Designing a minibinder for an archaeal polymerase/histidinol phosphatase N-terminal domain-containing protein

Target sequence: MPRVFGKEEFKMIPEFDFHVHTHYSDGLSEPVEMVEAATARGLRGIAITDHGPELSVGISPTKIEQMMNDVEIVNGDADIPVLLGIEANIIGLNGEIDIDEEILNRLDVVVGGLHNLASSAQIPKALAKDYLNTVMNTMKLQKIDILAHPFWFHEDLSKYLSQEDMEDFAKLAVRTGIAIELNTKYHSPSREVLTTCLREGVKLSLGTDAHTPSEVGDLTWQMSMIKKIGAKKEDLVLEEFL

Starting binder sequence: MSEAEERAREALENAVEYFERDSEKMLDRMNDGNGKKVTVDDIMLFFDEFLHFLERAIEAAEEAERERRR

Computed backbone of the complex, before any changes:
């Protein structure tokens, strides 16, 4: 039987935004401004997840300690939990990320994102397979909690992959405990990917990819998609990182 | 200025600020002889985000125009 969410349940949720940028990377605002926006929107928690240093607009390596301290201070003063995180860049075909384990162990939440693919593939299907193998290597070998905007790499790559590929990806996500992000900015991943993930028991994470305070907690697209695929509240990542 | 017009102005200012600040970050990285190079993927991400800011500004301007016509 399909799962059904009531209209009122989703009007009272969104509760958490797990993907937010600040001035430490390519967002326009200080952490405190984003937290104030989350509080004003009625969120129960927010994660500050600036881009890692390999991205050209990512946090400077010399500023990572400053960012971590700033977020901890903001959390101490906030009316809602403020999670210390990073959007680590997936930087190599073997699934390497740009944040070392010492830093990872100090974070509340680690988002992994692929914005540069070290692939020489020239045709979309080959590129999509390199992408999939790369992110699956990260999921196997690295300490990430959430895979950001999965299958978005300048376009939706999932359309070049088989149903068996999606099932293998979803089973790996379940086995590793890694959540799959529904991303406001890219409307990613596709309904077909999400349906496969839900069927396999993958946990889903909601992230706006906000760069300004007005974008924080704008989860309208995600709520619509959750309704379309029949996801229930227990399929979502909520309090797990608190 | 109406509240909608203020939101439209702010949205445009955000787009300009993003472009100026983050293009400077990319230029700084390109000029660093020992730093990592700016890739095509970096450039495409920058423009994707800039287009997102522009879309917000266009939406705000359209809302302000609708309010003027009421």
């Amino acid at each position: 039987m399909p799962r059904v969410f009531g209209k009122e349940e989703f009007k009272m949720i969104p509760e958490f935004d797990f993907h937010v940028h600040t001035h430490y990377s390519d967002g326009l605002s200080e952490p405190v401004e984003m937290v104030e926006a989350a509080t004003a929107r009625g969120l129960r928690g927010i994660a500050i997840t600036d881009h890692g240093p390999e991205l050209s607009v990512g946090i400077s390596p010399t500023k990572i300690e400053q960012m971590m301290n700033d977020v901890e201070i903001v959390n101490g003063d906030a009316d809602i939990p403020v999670l210390l995180g990073i959007e680590a860049n997936i930087i190599g075909l073997n699934g390497e990320i740009d944040i070392d384990e010492e830093i990872l162990n100090r974070l509340d939440v680690v988002v992994g994102g692929l914005h540069n693919l070290a692939s020489s593939a020239q045709i979309p299907k080959a590129l999509a397979k390199d992408y999939l193998n790369t992110v699956m290597n990260t999921m196997k070998l690295q300490k990430i909690d959430i895979l950001a905007h999965p299958f978005w790499f300048h376009e939706d790559l999932s359309k070049y992959l088989s149903q068996e590929d999606m099932e293998d990806f979803a089973k790996l996500a379940v086995r590793t405990g890694i959540a799959i992000e529904l991303n406001t900015k890219y409307h990613s991943p596709s309904r077909e990917v999400l349906t496969t993930c839900l069927r396999e028991g993958v946990k889903l994470s909601l992230g706006t990819d906000a760069h300004t305070p007005s974008e924080v907690g704008d989860l309208t697209w995600q709520m619509s998609m959750i309704k379309k695929i029949g996801a229930k509240k227990e399929d979502l990542v909520l309090e797990e990182f608190l | 200025m109406s509240e909608a017009e203020e939101r439209a102005r702010e949205a445009l200012e955000n787009a300009v600020e993003y472009f100026e600040r983050d293009s400077e970050k990319m230029l700084d990285r390109m000029n660093d002889g020992n730093g990592k190079k700016v890739t095509v993927d970096d450039i495409m991400l920058f423009f994707d985000e800039f287009l997102h800011f522009l879309e917000r500004a266009i939406e705000a301007a359209e809302e302000a125009e609708r309010e003027r016509r009421r």

All structures and binding outcomes here are predictions from modelled interfaces, not measurements.

Problem: How does the starting binder respond to N14D in helix 1 and D41A in helix 2?

Solution: Predicted affinity is about unchanged, so the starting design remains the incumbent. D14 still touches target L28 but leaves T212. A41 keeps contact with target N116 while giving up F153 and the hydrogen bonds to H154 and the L117 backbone. New contacts elsewhere may compensate.

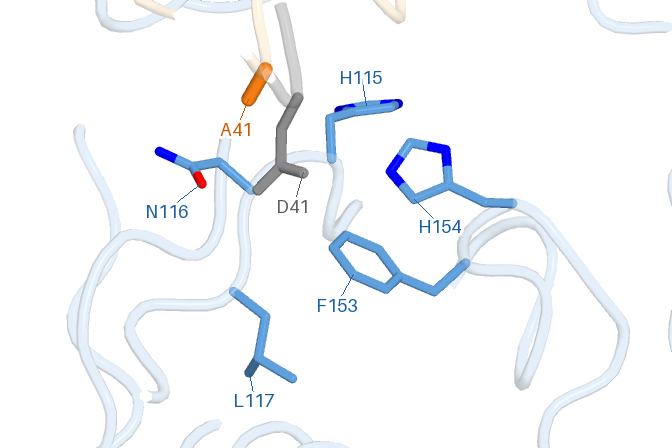
D41A near target N116, L117, F153 and H154, with the old side chain gray, the new one orange and target residues blue. The close-ups each come from a single predicted structure, whose polar contacts are dashed; the discussion ignores those that don't recur across predictions.

Problem: What follows from E17L in helix 1 and F53P in helix 2?

Solution: Predicted affinity is far lower, and the candidate is dropped. E17 lay against target L28, and F53 against L28, H211 and T212; now no reliable binding arrangement emerges. Proline, which disrupts helices, is the likelier cause.

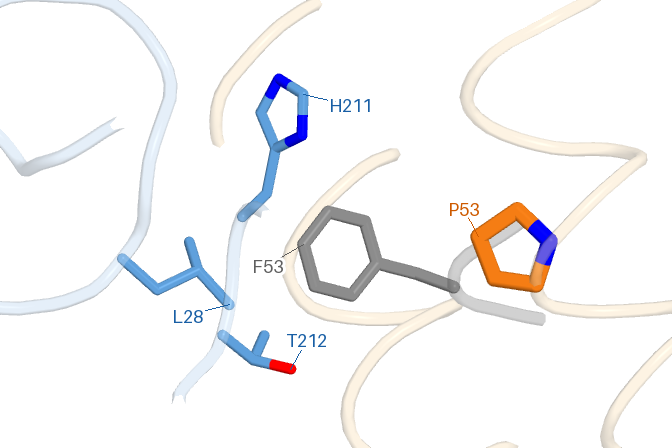
F53P with target L28, H211 and T212.

Problem: What if E17L is paired with E49N in helix 2?

Solution: The prediction is roughly level, and the incumbent stays. L17 touches target L28 as glutamate did. N49 trades the salt bridge to target K185 and the hydrogen bond to H211 for hydrogen bonds to D26 and K185, suggesting that a charge is optional here.

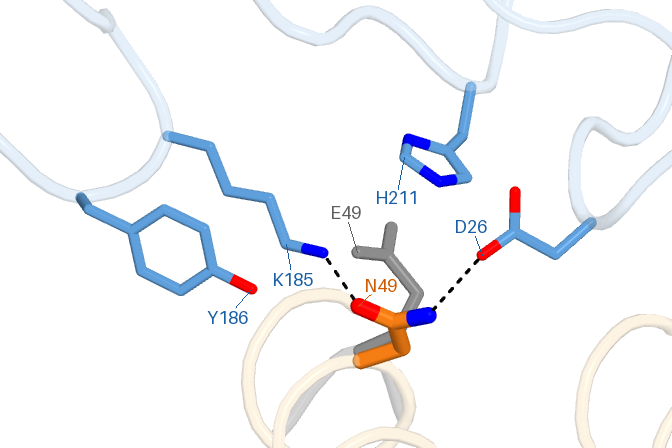
E49N with target D26, K185 and H211.

Problem: How do R29L in helix 1 and T39E in the loop fare?

Solution: The modelled interface deteriorates, so neither is kept. L29 still meets target S56 but cannot make arginine's hydrogen bonds to the E54 and L55 backbone. E39 only grazes target N116, which loses its hydrogen bonds to binder T39 and D42. Either substitution could be responsible.

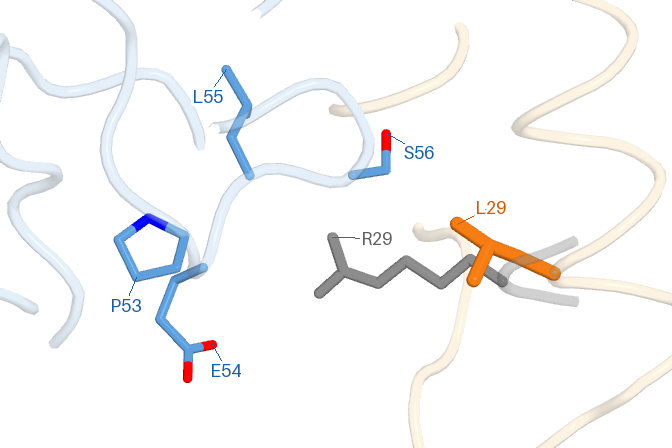
R29L beside target E54, L55 and S56.

Problem: What happens when E17L accompanies L45Y in helix 2?

Solution: Predicted affinity is higher, and both enter the new incumbent. L17 again touches only target L28. Y45 keeps leucine's contacts with target L55 and H115, adds H51 and V57, and hydrogen-bonds to D26 and H51. A ring tipped with a hydroxyl seems to suit this partly greasy, partly polar site, and probably supplies the gain.

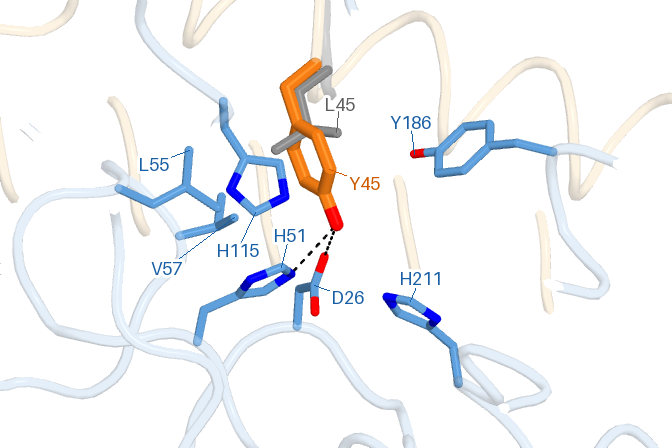
L45Y among target D26, H51, L55, V57 and H115.

Problem: What is the effect of D22Y in helix 1 and D48E in helix 2?

Solution: The pair is expected to enhance affinity and is carried forward. Y22 retains contact with target D26 and V57, adds hydrogen bonds to the S25 and G27 backbone, and removes a negative charge beside D26. The longer E48 keeps the hydrogen bond to target H154 and now also rests against it. Binder Y45 gains a bond to target H211. Their separate contributions are unknown.

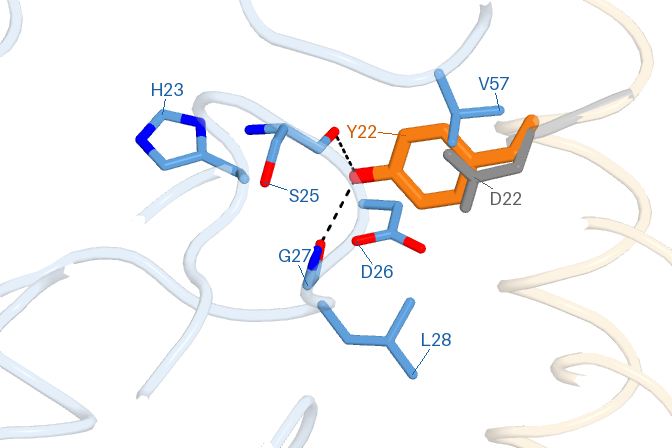
D22Y with target S25, D26, G27 and V57.

Problem: How do Y18F in helix 1 and F53V compare with the incumbent?

Solution: This candidate comes out far behind in the prediction and is discarded. Without a hydroxyl, F18 loses the hydrogen bond to target D26 and hardly reaches D26 or L28. The short V53 loses phenylalanine's contacts with target L28, H211 and T212. Binder Y22 also loosens, so the damage may spread beyond the substituted positions.

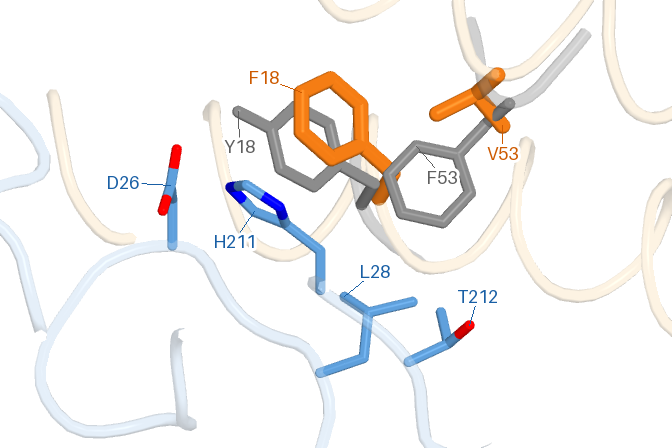
Y18F and F53V with target D26, L28, H211 and T212.

Problem: What comes of Y22A and R29G, both in helix 1?

Solution: Predicted affinity hardly moves, and the incumbent stands. A22 only brushes target V57, giving up tyrosine's bonds to S25 and G27. G29 loses arginine's hold on the target's P53, L55 and S56 backbone. The contacts do not explain why such losses are tolerated.

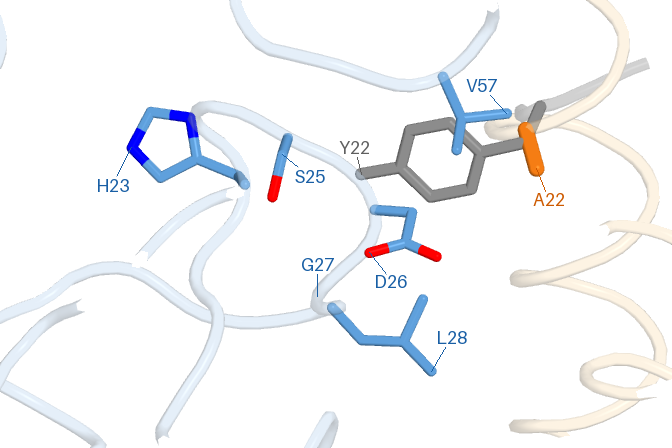
Y22A with target S25, D26, G27 and V57.

Problem: Where do L17F and Y45R leave the design?

Solution: They are expected to reduce affinity and are not adopted. F17 touches target L28 as leucine did. R45 forms a salt bridge with target D26 and keeps the hydrogen bond to H51, but loses V57 and H211. Pairing charges apparently cannot replace tyrosine's fit, though F17 may contribute.

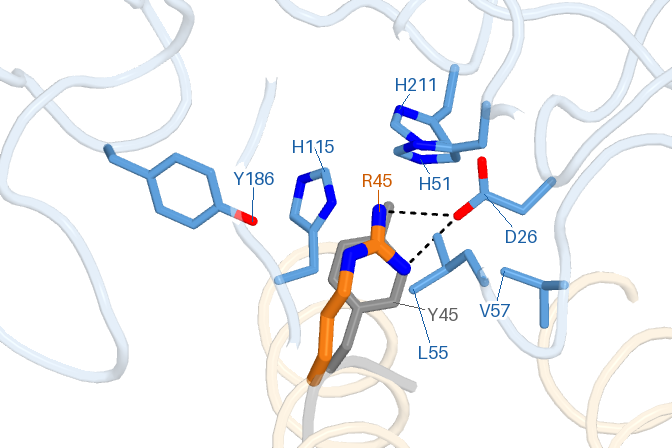
Y45R among target D26, H51, V57 and H211.

Problem: What do N14S and D41L do?

Solution: The modelled interface deteriorates, leaving the incumbent in place. S14 scarcely reaches target L28. L41 touches only target N116, losing aspartate's bonds to L117 and H154, while binder T39 and D42 lose theirs to N116. Alanine shed the same bonds without a net cost, so leucine's bulk or the serine may matter more.

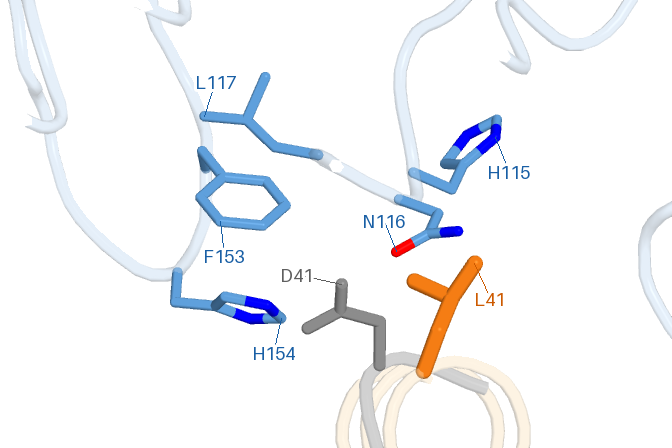
D41L near target N116, L117 and H154.

Problem: And N14L with D41F?

Solution: Predicted affinity is lower, so both are set aside. L14 preserves contact with target L28. F41 lies against target L127, F153 and H154 but makes none of aspartate's hydrogen bonds, and binder D42 loses its bond to target N116. A large nonpolar group may disturb this polar patch.

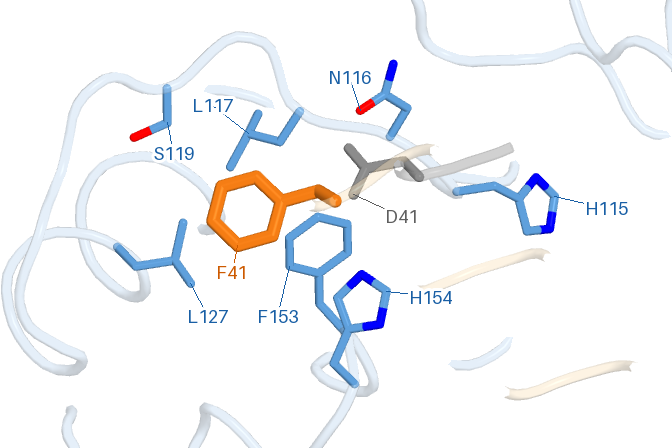
D41F with target N116, L127, F153 and H154.

Problem: How does helix 2 take Y45W and E48W?

Solution: The candidate falls far behind in the prediction and goes no further. W45 still contacts target L55, V57 and H115 but lacks tyrosine's hydrogen bonds to D26, H51 and H211. W48 touches target H154 without glutamate's hydrogen bond. Bulk seems a poor substitute for these polar links.

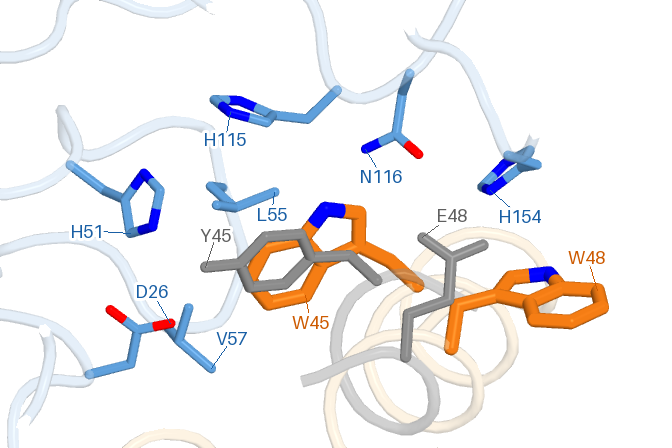
Y45W and E48W with target D26, H51, H115 and H154.

Problem: What results from E49T and F53L?

Solution: The modelled interface improves, making this the incumbent. E49 formed a salt bridge with target K185 but sat near the like-charged D26. T49 hydrogen-bonds to K185 and still touches H211, plausibly relieving that repulsion, although E49N brought no gain in an earlier background. L53 only skims target T212 and E215, far less contact than phenylalanine made, while binder E48 gains target W152 and Y186. Neither substitution can be credited alone.

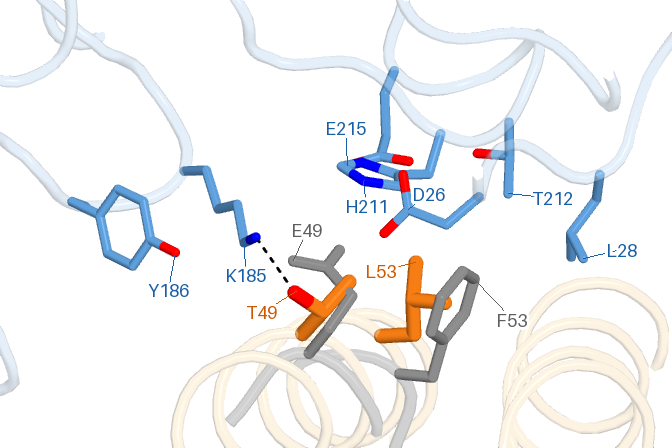
E49T and F53L with target D26, K185, H211, T212 and E215.

Problem: How do R29Q and D41G perform?

Solution: The prediction is essentially unchanged, and neither is retained. Q29 hydrogen-bonds to target S56 but lets go of P53 and L55. G41 replaces aspartate's contacts with a backbone hydrogen bond to target N116. As with alanine, a small residue at 41 appears tolerable.

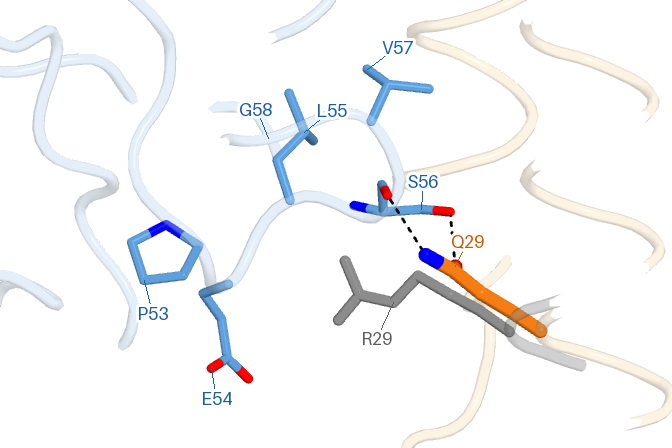
R29Q beside target P53, L55 and S56.

Problem: What about N14D with M26L, both in helix 1?

Solution: Predicted affinity stays about level, and the incumbent holds. D14 touches target L28 and T212 just as asparagine did. L26 contacts target V57 where methionine met S56. Both look like even exchanges.

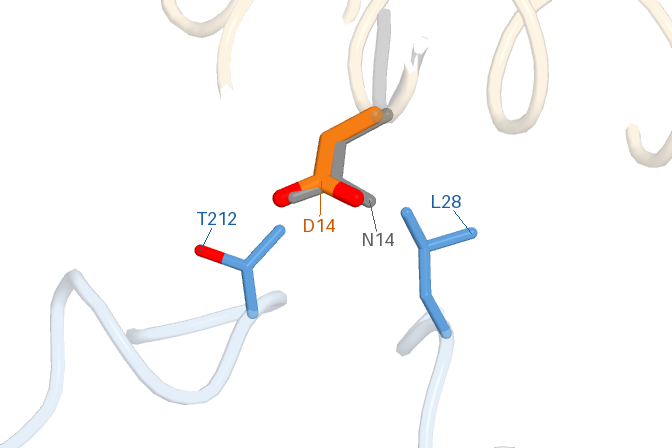
N14D with target L28 and T212.

Problem: What is the outcome of K25F in helix 1 and Y45Q?

Solution: The pair is expected to reduce affinity and is rejected. F25 lies against target S25, D26 and V57 but loses lysine's hydrogen bonds to the V57 and G58 backbone. Q45 keeps only target H115 from tyrosine's contacts and adds a bond to Y186. Losing the ring probably hurts, though F25 may share the blame.

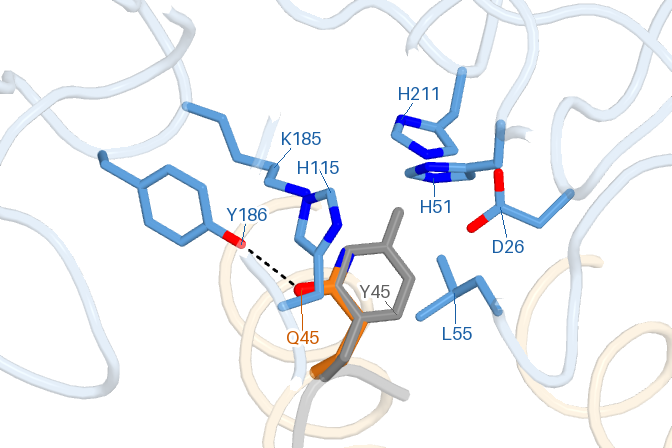
Y45Q among target D26, H51, H115 and Y186.

The best design overall carries E17L, D22Y, L45Y, D48E, E49T and F53L, and its predicted affinity is far higher than the starting binder's.

Final binder sequence: MSEAEERAREALENAVLYFERYSEKMLDRMNDGNGKKVTVDDIMYFFETFLHLLERAIEAAEEAERERRR

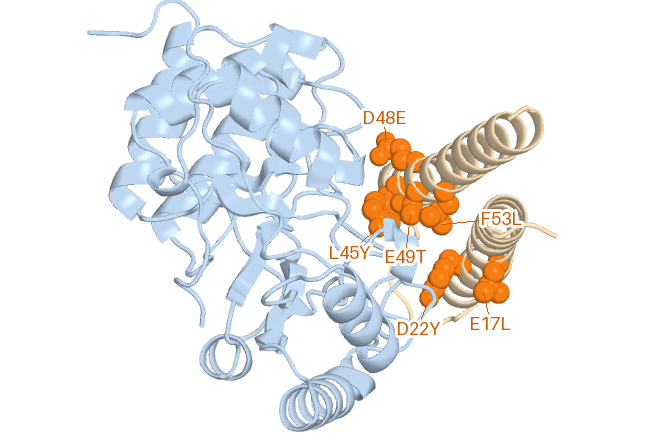
The whole final complex, with the target pale blue, the binder pale orange and side chains that differ from the start as orange spheres.

The predictions favor tyrosine at binder position 45, with its ring against target L55, V57 and H115 and hydrogen bonds to D26, H51 and H211. Candidates with arginine, tryptophan or glutamine there all fall behind. They also favor Y18 bonding to target D26, glutamate at 48 reaching target W152 and H154, and a small neutral polar residue at 49 facing target K185, paired with leucine at 53. Y22 fits the target loop around S25 but appears dispensable, and binder positions 17, 26 and 29 allow some variation.

The predictions argue against bulky nonpolar residues at 41, proline or valine at 53, and exchanging the hydrogen-bonding side chains at 18, 25 or 48 for greasier rings. Because every substitution is tested alongside another, these preferences remain inferences.